Scientist: What is the target, and where does the binder sit?

Colleague: It is a UspA domain-containing protein from Nitrospirota. A 64-residue minibinder pairs one strand with the target's last strand and lays a helix over neighbouring helices and loops. All structures and binding effects here are computed, not measured.

Scientist: The target sequence is MSTEQTVCPLNRHVLIAVDGSENSDRAVAYMVCMLGNVSGVQVTLLNIISIPPEDYFHTPEEESKWIEEHEHASIAAVRRHTEQLVAGGIPVASIAPVIRQGRFRSIAETILDELRKSGAGTIVVGRRGISRKEEFIYGSTSSKLLHAIKASAAMWVVE

The starting binder is MKYEIEYVQEPFEMLGFEVTFIKYKDGAIVVLLKKIKKYNATAEEKDEMLDYLKEMYMELLKQQ

Folding the sequences together gives this model.
């Protein structure tokens, strides 16, 4: 298998998928421990706002309010995680916050698209599984993503 | 649709993390990271860990 123009897996550009949960906090904390003050590191913080189908909302005003609330929450979460990384020794210039908003067919495919756009060679996700020997180690989105990226990037699962 | 594990590499410890590589039969590789103790790593030690993880990942990719 040759990927001459593909991003090198495990380059020092890490994409962290964050949703504002404790799993995201732990994932960011692990990355501070591993990447803080290391030269040549870049971090993409990806947050995805997946807007429900239009028929989920009773009025356009309900939809607009939902979007505004989730936008505010996402901006706050990304800011908090950026501050964690900076406090941990990762230069602000090396951190790219990204918020994707839309109606997506697949969250895993959306993450894969951002991974390719950013050039990150590693994606970091939080674990929710019971055991690392279980077939379902993490959420279905992370499992789909892992098996879609295969050799194009590495996946790190934070326990 | 079930993903079958080809093998699980024996966990090892580095810089306070327990690290486990899992290779699946379809070629996917995941790295599990579990912080098991406090360790104040230097930037040089972190740099070496990142290089080591890359080398191990690339070696597992060659084993197809």
């Amino acid at each position: 298998m040759s990927t001459e123009q593909t991003v090198c897996p495990l380059n020092r550009h890490v994409l962290i998928a964050v949703d504002g949960s404790e799993n995201s906090d732990r994932a960011v904390a692990y990355m501070v421990c591993m990447l803080g003050n290391v030269s040549g590191v870049q971090v993409t913080l990806l947050n995805i706002i997946s807007i429900p189908p239009e028929d989920y909302f009773h009025t356009p005003e309900e939809e607009s309010k939902w979007i505004e609330e989730h936008e505010h929450a996402s901006i706050a979460a990304v800011r908090r995680h950026t501050e964690q990384l900076v406090a941990g020794g990762i230069p602000v210039a090396s951190i790219a916050p990204v918020i994707r908003q839309g109606r997506f067919r697949s969250i895993a495919e959306t993450i894969l698209d951002e991974l390719r756009k950013s050039g990150a060679g590693t994606i970091v996700v939080g674990r929710r599984g019971i055991s690392r020997k279980e077939e379902f180690i993490y959420g279905s989105t992370s499992s789909k993503l892992l098996h879609a990226i295969k050799a194009s990037a590495a996946m790190w699962v934070v326990e | 649709m079930k993903y079958e594990i080809e093998y699980v590499q024996e966990p090892f410890e580095m810089l306070g993390f327990e690290v486990t590589f899992i290779k699946y039969k379809d070629g996917a590789i995941v790295v599990l990271l579990k912080k098991i103790k406090k360790y104040n790593a230097t930037a040089e030690e972190k740099d070496e860990m990142l290089d080591y993880l890359k080398e191990m990942y690339m070696e597992l990719l060659k084993q197809q």

What does K35→M + Y57→H do? Binder K35 lies against target Y30, with a backbone hydrogen bond. Binder Y57 touches target P9, L10 and A154 and hydrogen-bonds to the K150 and A153 backbone.

Colleague: The modelled interface improves, making this variant the current lead. M35 keeps the Y30 contacts and adds target C33, while H57 retains only L10 and A154. Methionine may suit that nonpolar patch, but neither replacement can be credited alone.

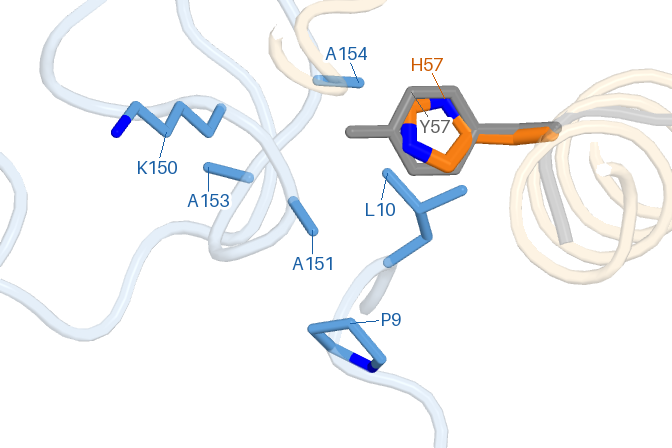
Y57→H near target L10, K150 and A154, with the old side chain gray, the new one orange and target residues blue. Only one of the repeated predictions is pictured each time, with dashes for its possible hydrogen bonds; the text counts only contacts that most of the models share.

Scientist: What about L53→I + H57→I? In the binder's helix, L53 touches target W156, and H57 touches target L10 and A154.

Colleague: Predicted affinity is lower. I53 still meets W156, but I57 loses A154, and binder V30 loses target M155. Isoleucine branches close to the backbone and may fit this helix face less well.

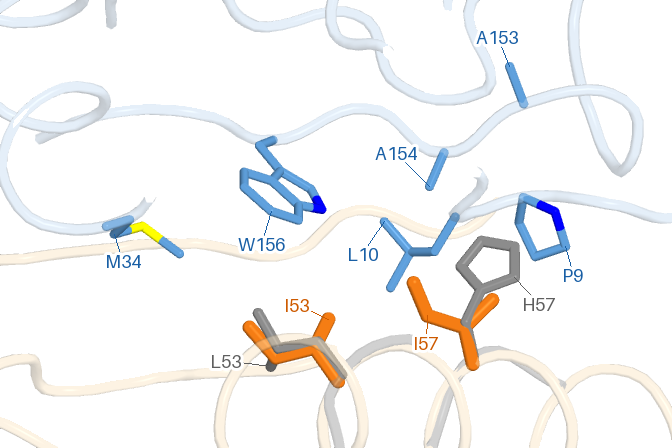
L53→I + H57→I near target L10, A154 and W156.

Scientist: And K34→V + L61→Q? Binder K34 rests against target E159, and L61 against target A151.

Colleague: Predicted binding is far weaker, and the binder has no reliable placement, so there are no new contacts to read. Valine may be a poor neighbour for acidic E159, but either replacement could be responsible.

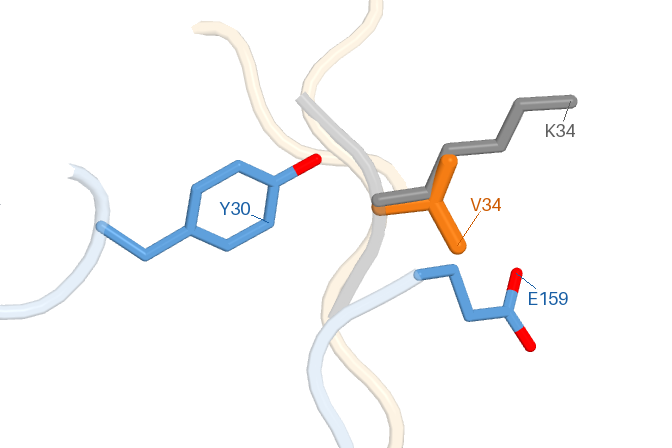
K34→V laid onto the earlier design's pose, with target Y30 and E159.

Scientist: How does K54→M + M58→N fare? These binder helix residues touch target L10 and P9, respectively.

Colleague: Predicted affinity is about the same, so the current lead stays. M54 keeps L10, while N58 only grazes target V7 and C8. The P9 contact seems dispensable.

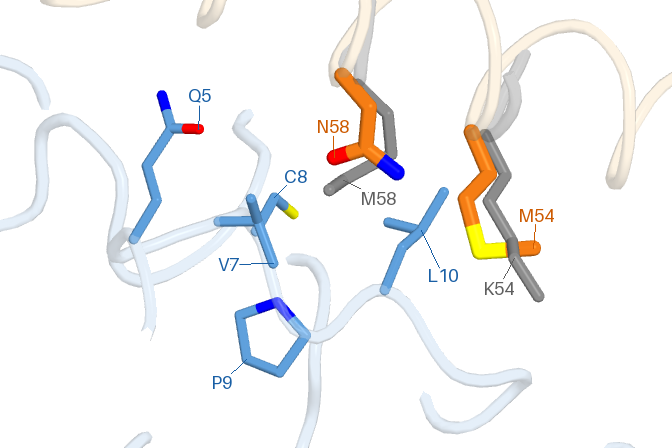
K54→M + M58→N beside target V7, C8, P9 and L10.

Scientist: Take V31→F + K46→M. Binder V31 pairs through its backbone with target M155 and V157 and touches W156. Binder K46 hydrogen-bonds to the backbone of target C33 and G36 and contacts C33, M34 and V38.

Colleague: The modelled interface deteriorates sharply, leaving the binder's position uncertain. Phenylalanine might crowd the paired strands, and methionine cannot donate lysine's side-chain hydrogen bonds. Either could explain it.

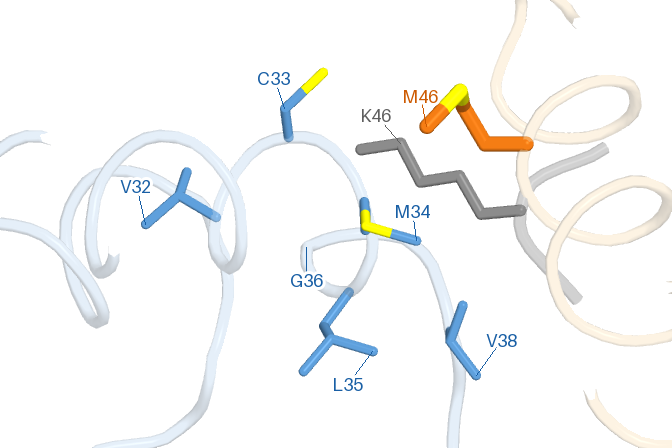
K46→M near target C33, M34, G36 and V38.

Scientist: What happens with M49→L + K54→R? Binder M49 meets target M34, and K54 meets target L10.

Colleague: Predicted binding is essentially unchanged. L49 preserves the M34 contact, while R54 leaves L10 and just brushes target N11. Both replacements conserve the side chain's character, which may be why little changes.

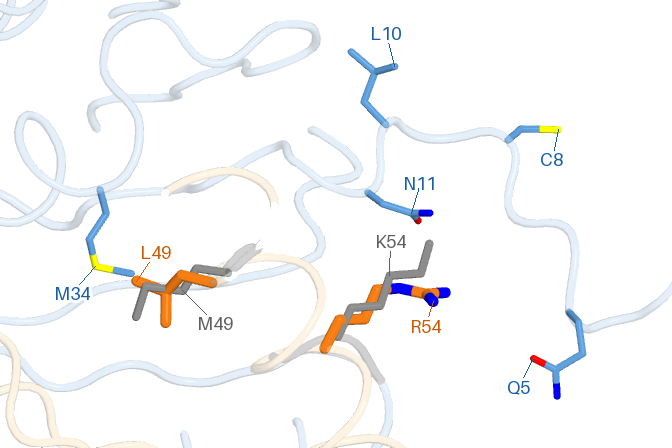
M49→L + K54→R near target L10, N11 and M34.

Scientist: And Y3→V + M35→I? Binder Y3, in a loop, touches target H147, and M35 contacts target Y30 and C33.

Colleague: Predicted affinity decreases. V3 still reaches H147, and I35 keeps Y30 and the backbone bond but loses C33. The shorter side chains probably cover less of the target.

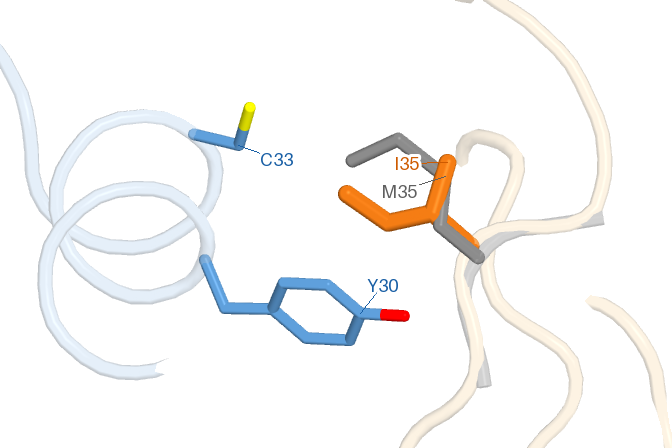
M35→I beside target Y30 and C33.

Scientist: Consider Y24→W + L32→I, both on binder strands. Y24 lies against target L146 and H147, and L32 against target V157 and E159.

Colleague: The modelled interface is about as good as before. W24 adds target I137, while I32 trades V157 for target K133 and F136. There seems to be room for a larger ring, but the pair is not carried forward.

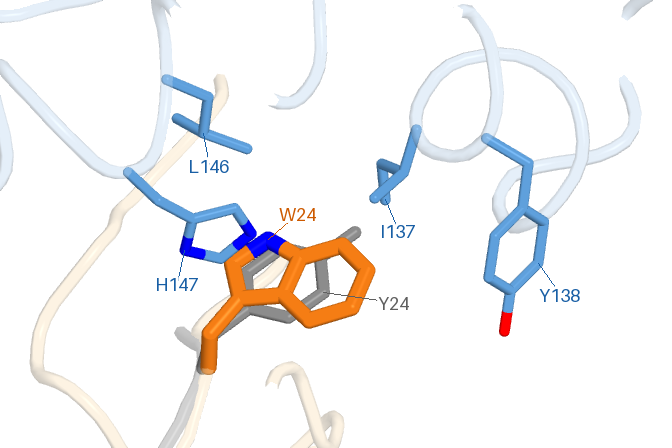
Y24→W near target I137, L146 and H147.

Scientist: What of V31→I + K54→L? Binder V31 pairs with the target strand beside W156, and K54 touches target L10.

Colleague: Predicted affinity holds steady. I31 preserves the pairing and the W156 contact. L54 only skims the target around L10, T122 and W156, and binder M49 loses target M34. Position 31 apparently accepts a slightly larger branched residue.

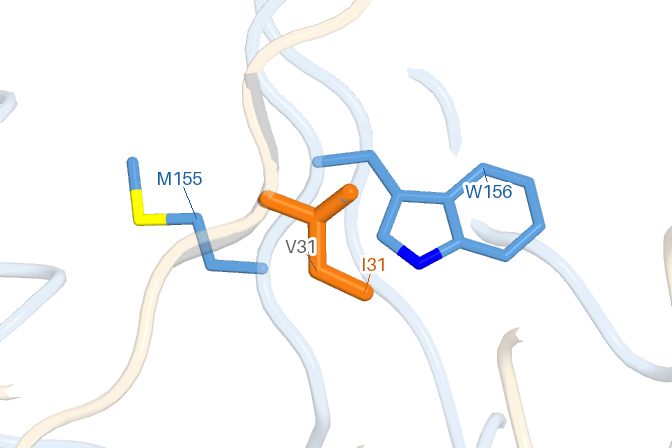
V31→I beside target M155 and W156.

Scientist: How about K34→Q + L61→W, where the binder touches target E159 and A151, respectively?

Colleague: There is no clear change in predicted binding. Q34 keeps E159, so a positive charge seems unnecessary there. W61 adds target V7 and C8, binder A28 gains target K150, and binder H57 gains contact with target A151, including a hydrogen bond to its backbone. The contacts don't explain why nothing is gained.

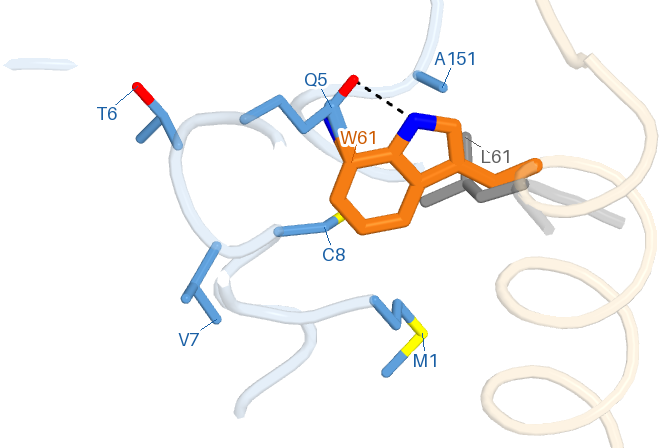
L61→W near target V7, C8 and A151.

Scientist: And M35→K + D47→S? Binder M35 touches target Y30 and C33, while D47 forms a salt bridge and a backbone hydrogen bond with target R12.

Colleague: Predicted affinity stays level. K35 now reaches both Y30 and C33, so a long side chain may matter more than methionine itself. S47 hydrogen-bonds to R12, perhaps offsetting the lost salt bridge.

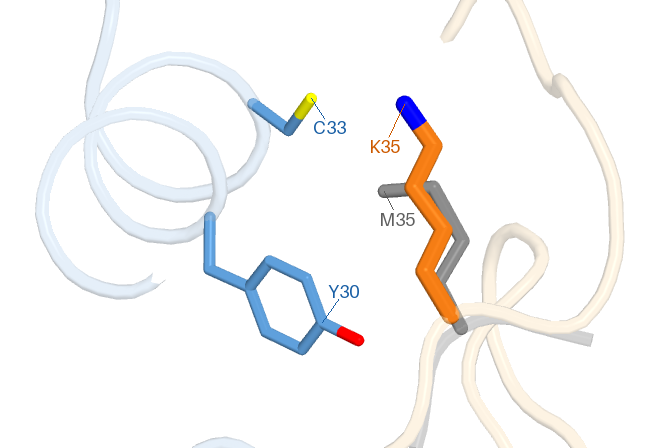
M35→K beside target Y30 and C33.

Scientist: What does V30→E + L61→E do? Binder V30 sits against target L146, M155 and V157, and L61 against target A151.

Colleague: The modelled interface neither improves nor deteriorates appreciably. E30 loses M155, while E61 keeps A151. Binder A28 gains target K150, binder I29 gains A151, and binder H57 hydrogen-bonds to the A151 backbone. These additions may offset placing a charge against nonpolar residues.

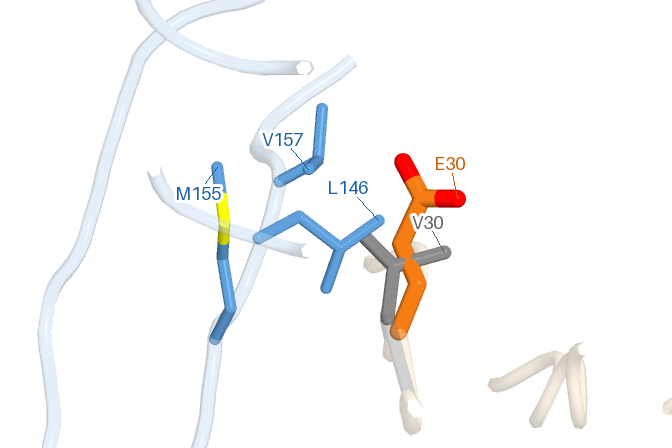
V30→E near target L146, M155 and V157.

Scientist: What about V31→T + K54→Y? Binder V31 pairs with target M155 and V157 and touches W156, while K54 contacts target L10.

Colleague: Predicted binding is stronger, and this variant becomes the current lead. T31, shaped like valine, keeps the same contacts. Y54 touches target L10, T122 and W156 and hydrogen-bonds to T122, though binder M49 loses target M34. A ring tipped with a hydroxyl plausibly suits this partly polar patch, but T31 may contribute too.

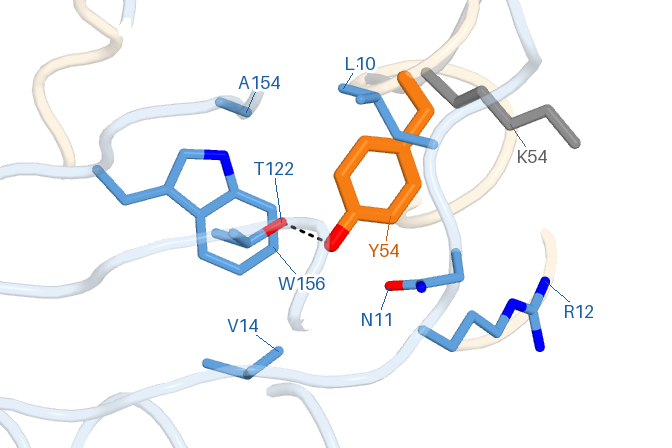
K54→Y near target L10, T122 and W156.

Scientist: And T31→V + Y54→L? Binder T31 holds the strand pairing, and Y54 spans target L10, T122 and W156.

Colleague: Predicted affinity is lower. V31 pairs as before, but L54 retains only L10. Binder D26 also loses target K150, and binder D47 loses its backbone bond with target R12. This fits a role for the tyrosine, though again both positions change together.

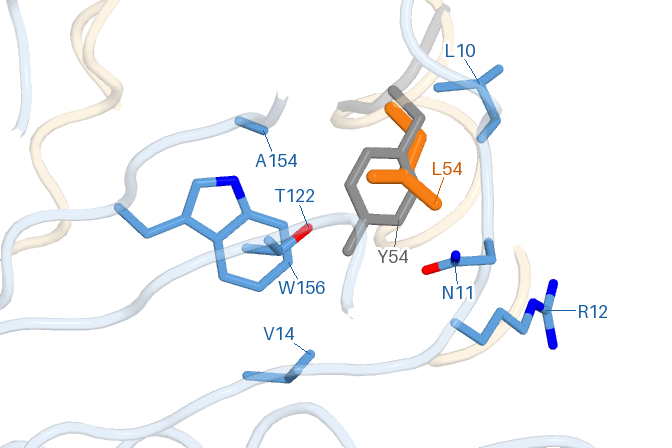
Y54→L near target L10, T122 and W156.

Scientist: Take A28→L + I29→M on the binder's pairing strand. A28 sits against target L146 and H147, while I29 hardly reaches target L146 and M155.

Colleague: The modelled interface deteriorates. L28 trades H147 for target K150, and M29 merely grazes M155. Binder Y3 gains target S143, but binder Y24 and D26 lose their close fit against H147, and D26 loses K150. The bulkier leucine may push this region off the target helix.

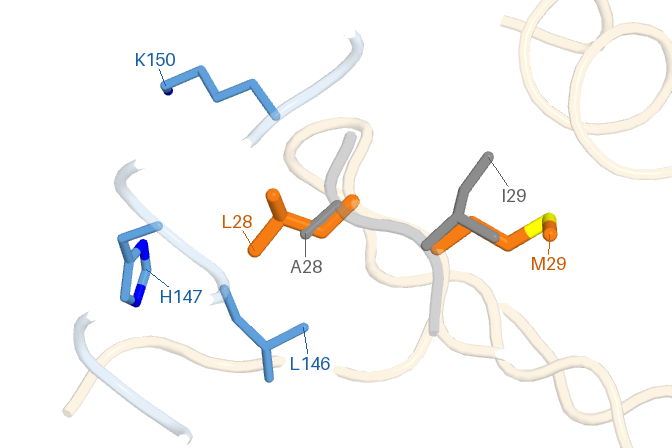
A28→L + I29→M near target L146, H147 and K150.

Scientist: How does L33→F + M49→F fare? Binder L33 touches target Y30, M34 and W156 and pairs through its backbone with V157 and E159. Binder M49 scarcely meets target M34.

Colleague: Predicted affinity is much the same. F33 keeps leucine's contacts and F49 reaches M34, but binder T31 loses target W156 and binder Y54 fits less closely against target T122. The gains and losses may cancel.

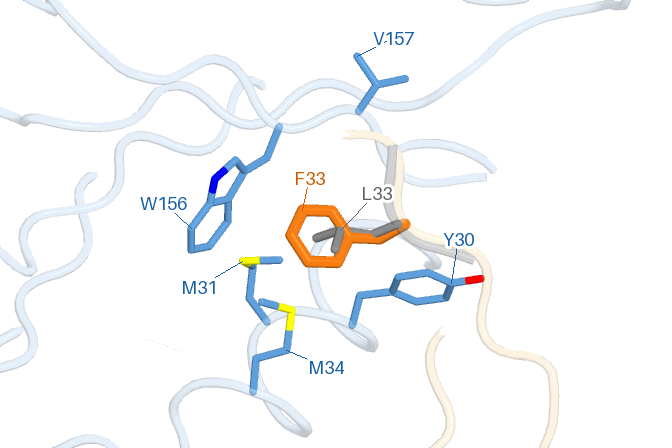
L33→F near target Y30, M34 and W156.

Scientist: Which design comes out best overall?

Colleague: The one carrying V31→T + K35→M + K54→Y + Y57→H. Its predicted binding is stronger than the starting binder's, and its interface is modelled with confidence.

Its sequence is MKYEIEYVQEPFEMLGFEVTFIKYKDGAIVTLLKMIKKYNATAEEKDEMLDYLYEMHMELLKQQ

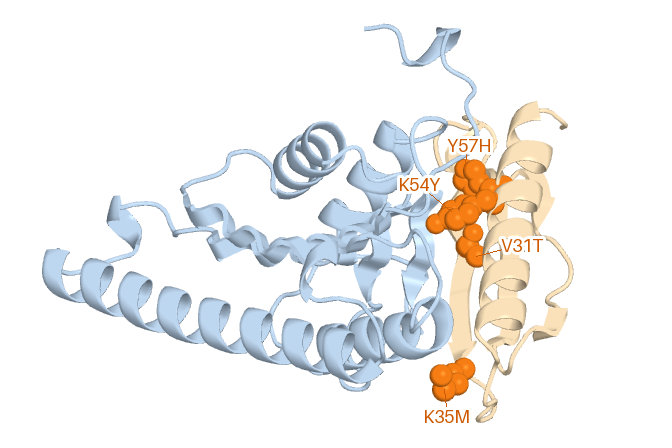
The final complex, with the target pale blue, the binder pale orange and the side chains that differ from the start as orange spheres.

Scientist: So what does this target want from a binder?

Colleague: The predictions favor a strand whose positions 31 and 33 pair with target M155, V157 and E159, with a compact branched residue at 31 and a sizeable nonpolar one at 33. Around target W156, they favor binder L50 and L53, plus a tyrosine at 54 that also reaches T122. Binder H57 sits against target L10 and A154, and a long side chain at 35 covers target Y30 and C33. Near target H147, they favor aromatic residues at binder positions 3 and 24 and a small one at 28.

The best design also keeps binder K46 bonded to the target backbone, and binder D47 and D51 paired with target R12. Extra contacts alone do not guarantee higher predicted affinity. Above all, the predictions argue against V31→F + K46→M and K34→V + L61→Q, and less strongly against bulk at 28 or isoleucine at 35, 53 and 57. Each warning rests on paired replacements, so the individual causes remain uncertain.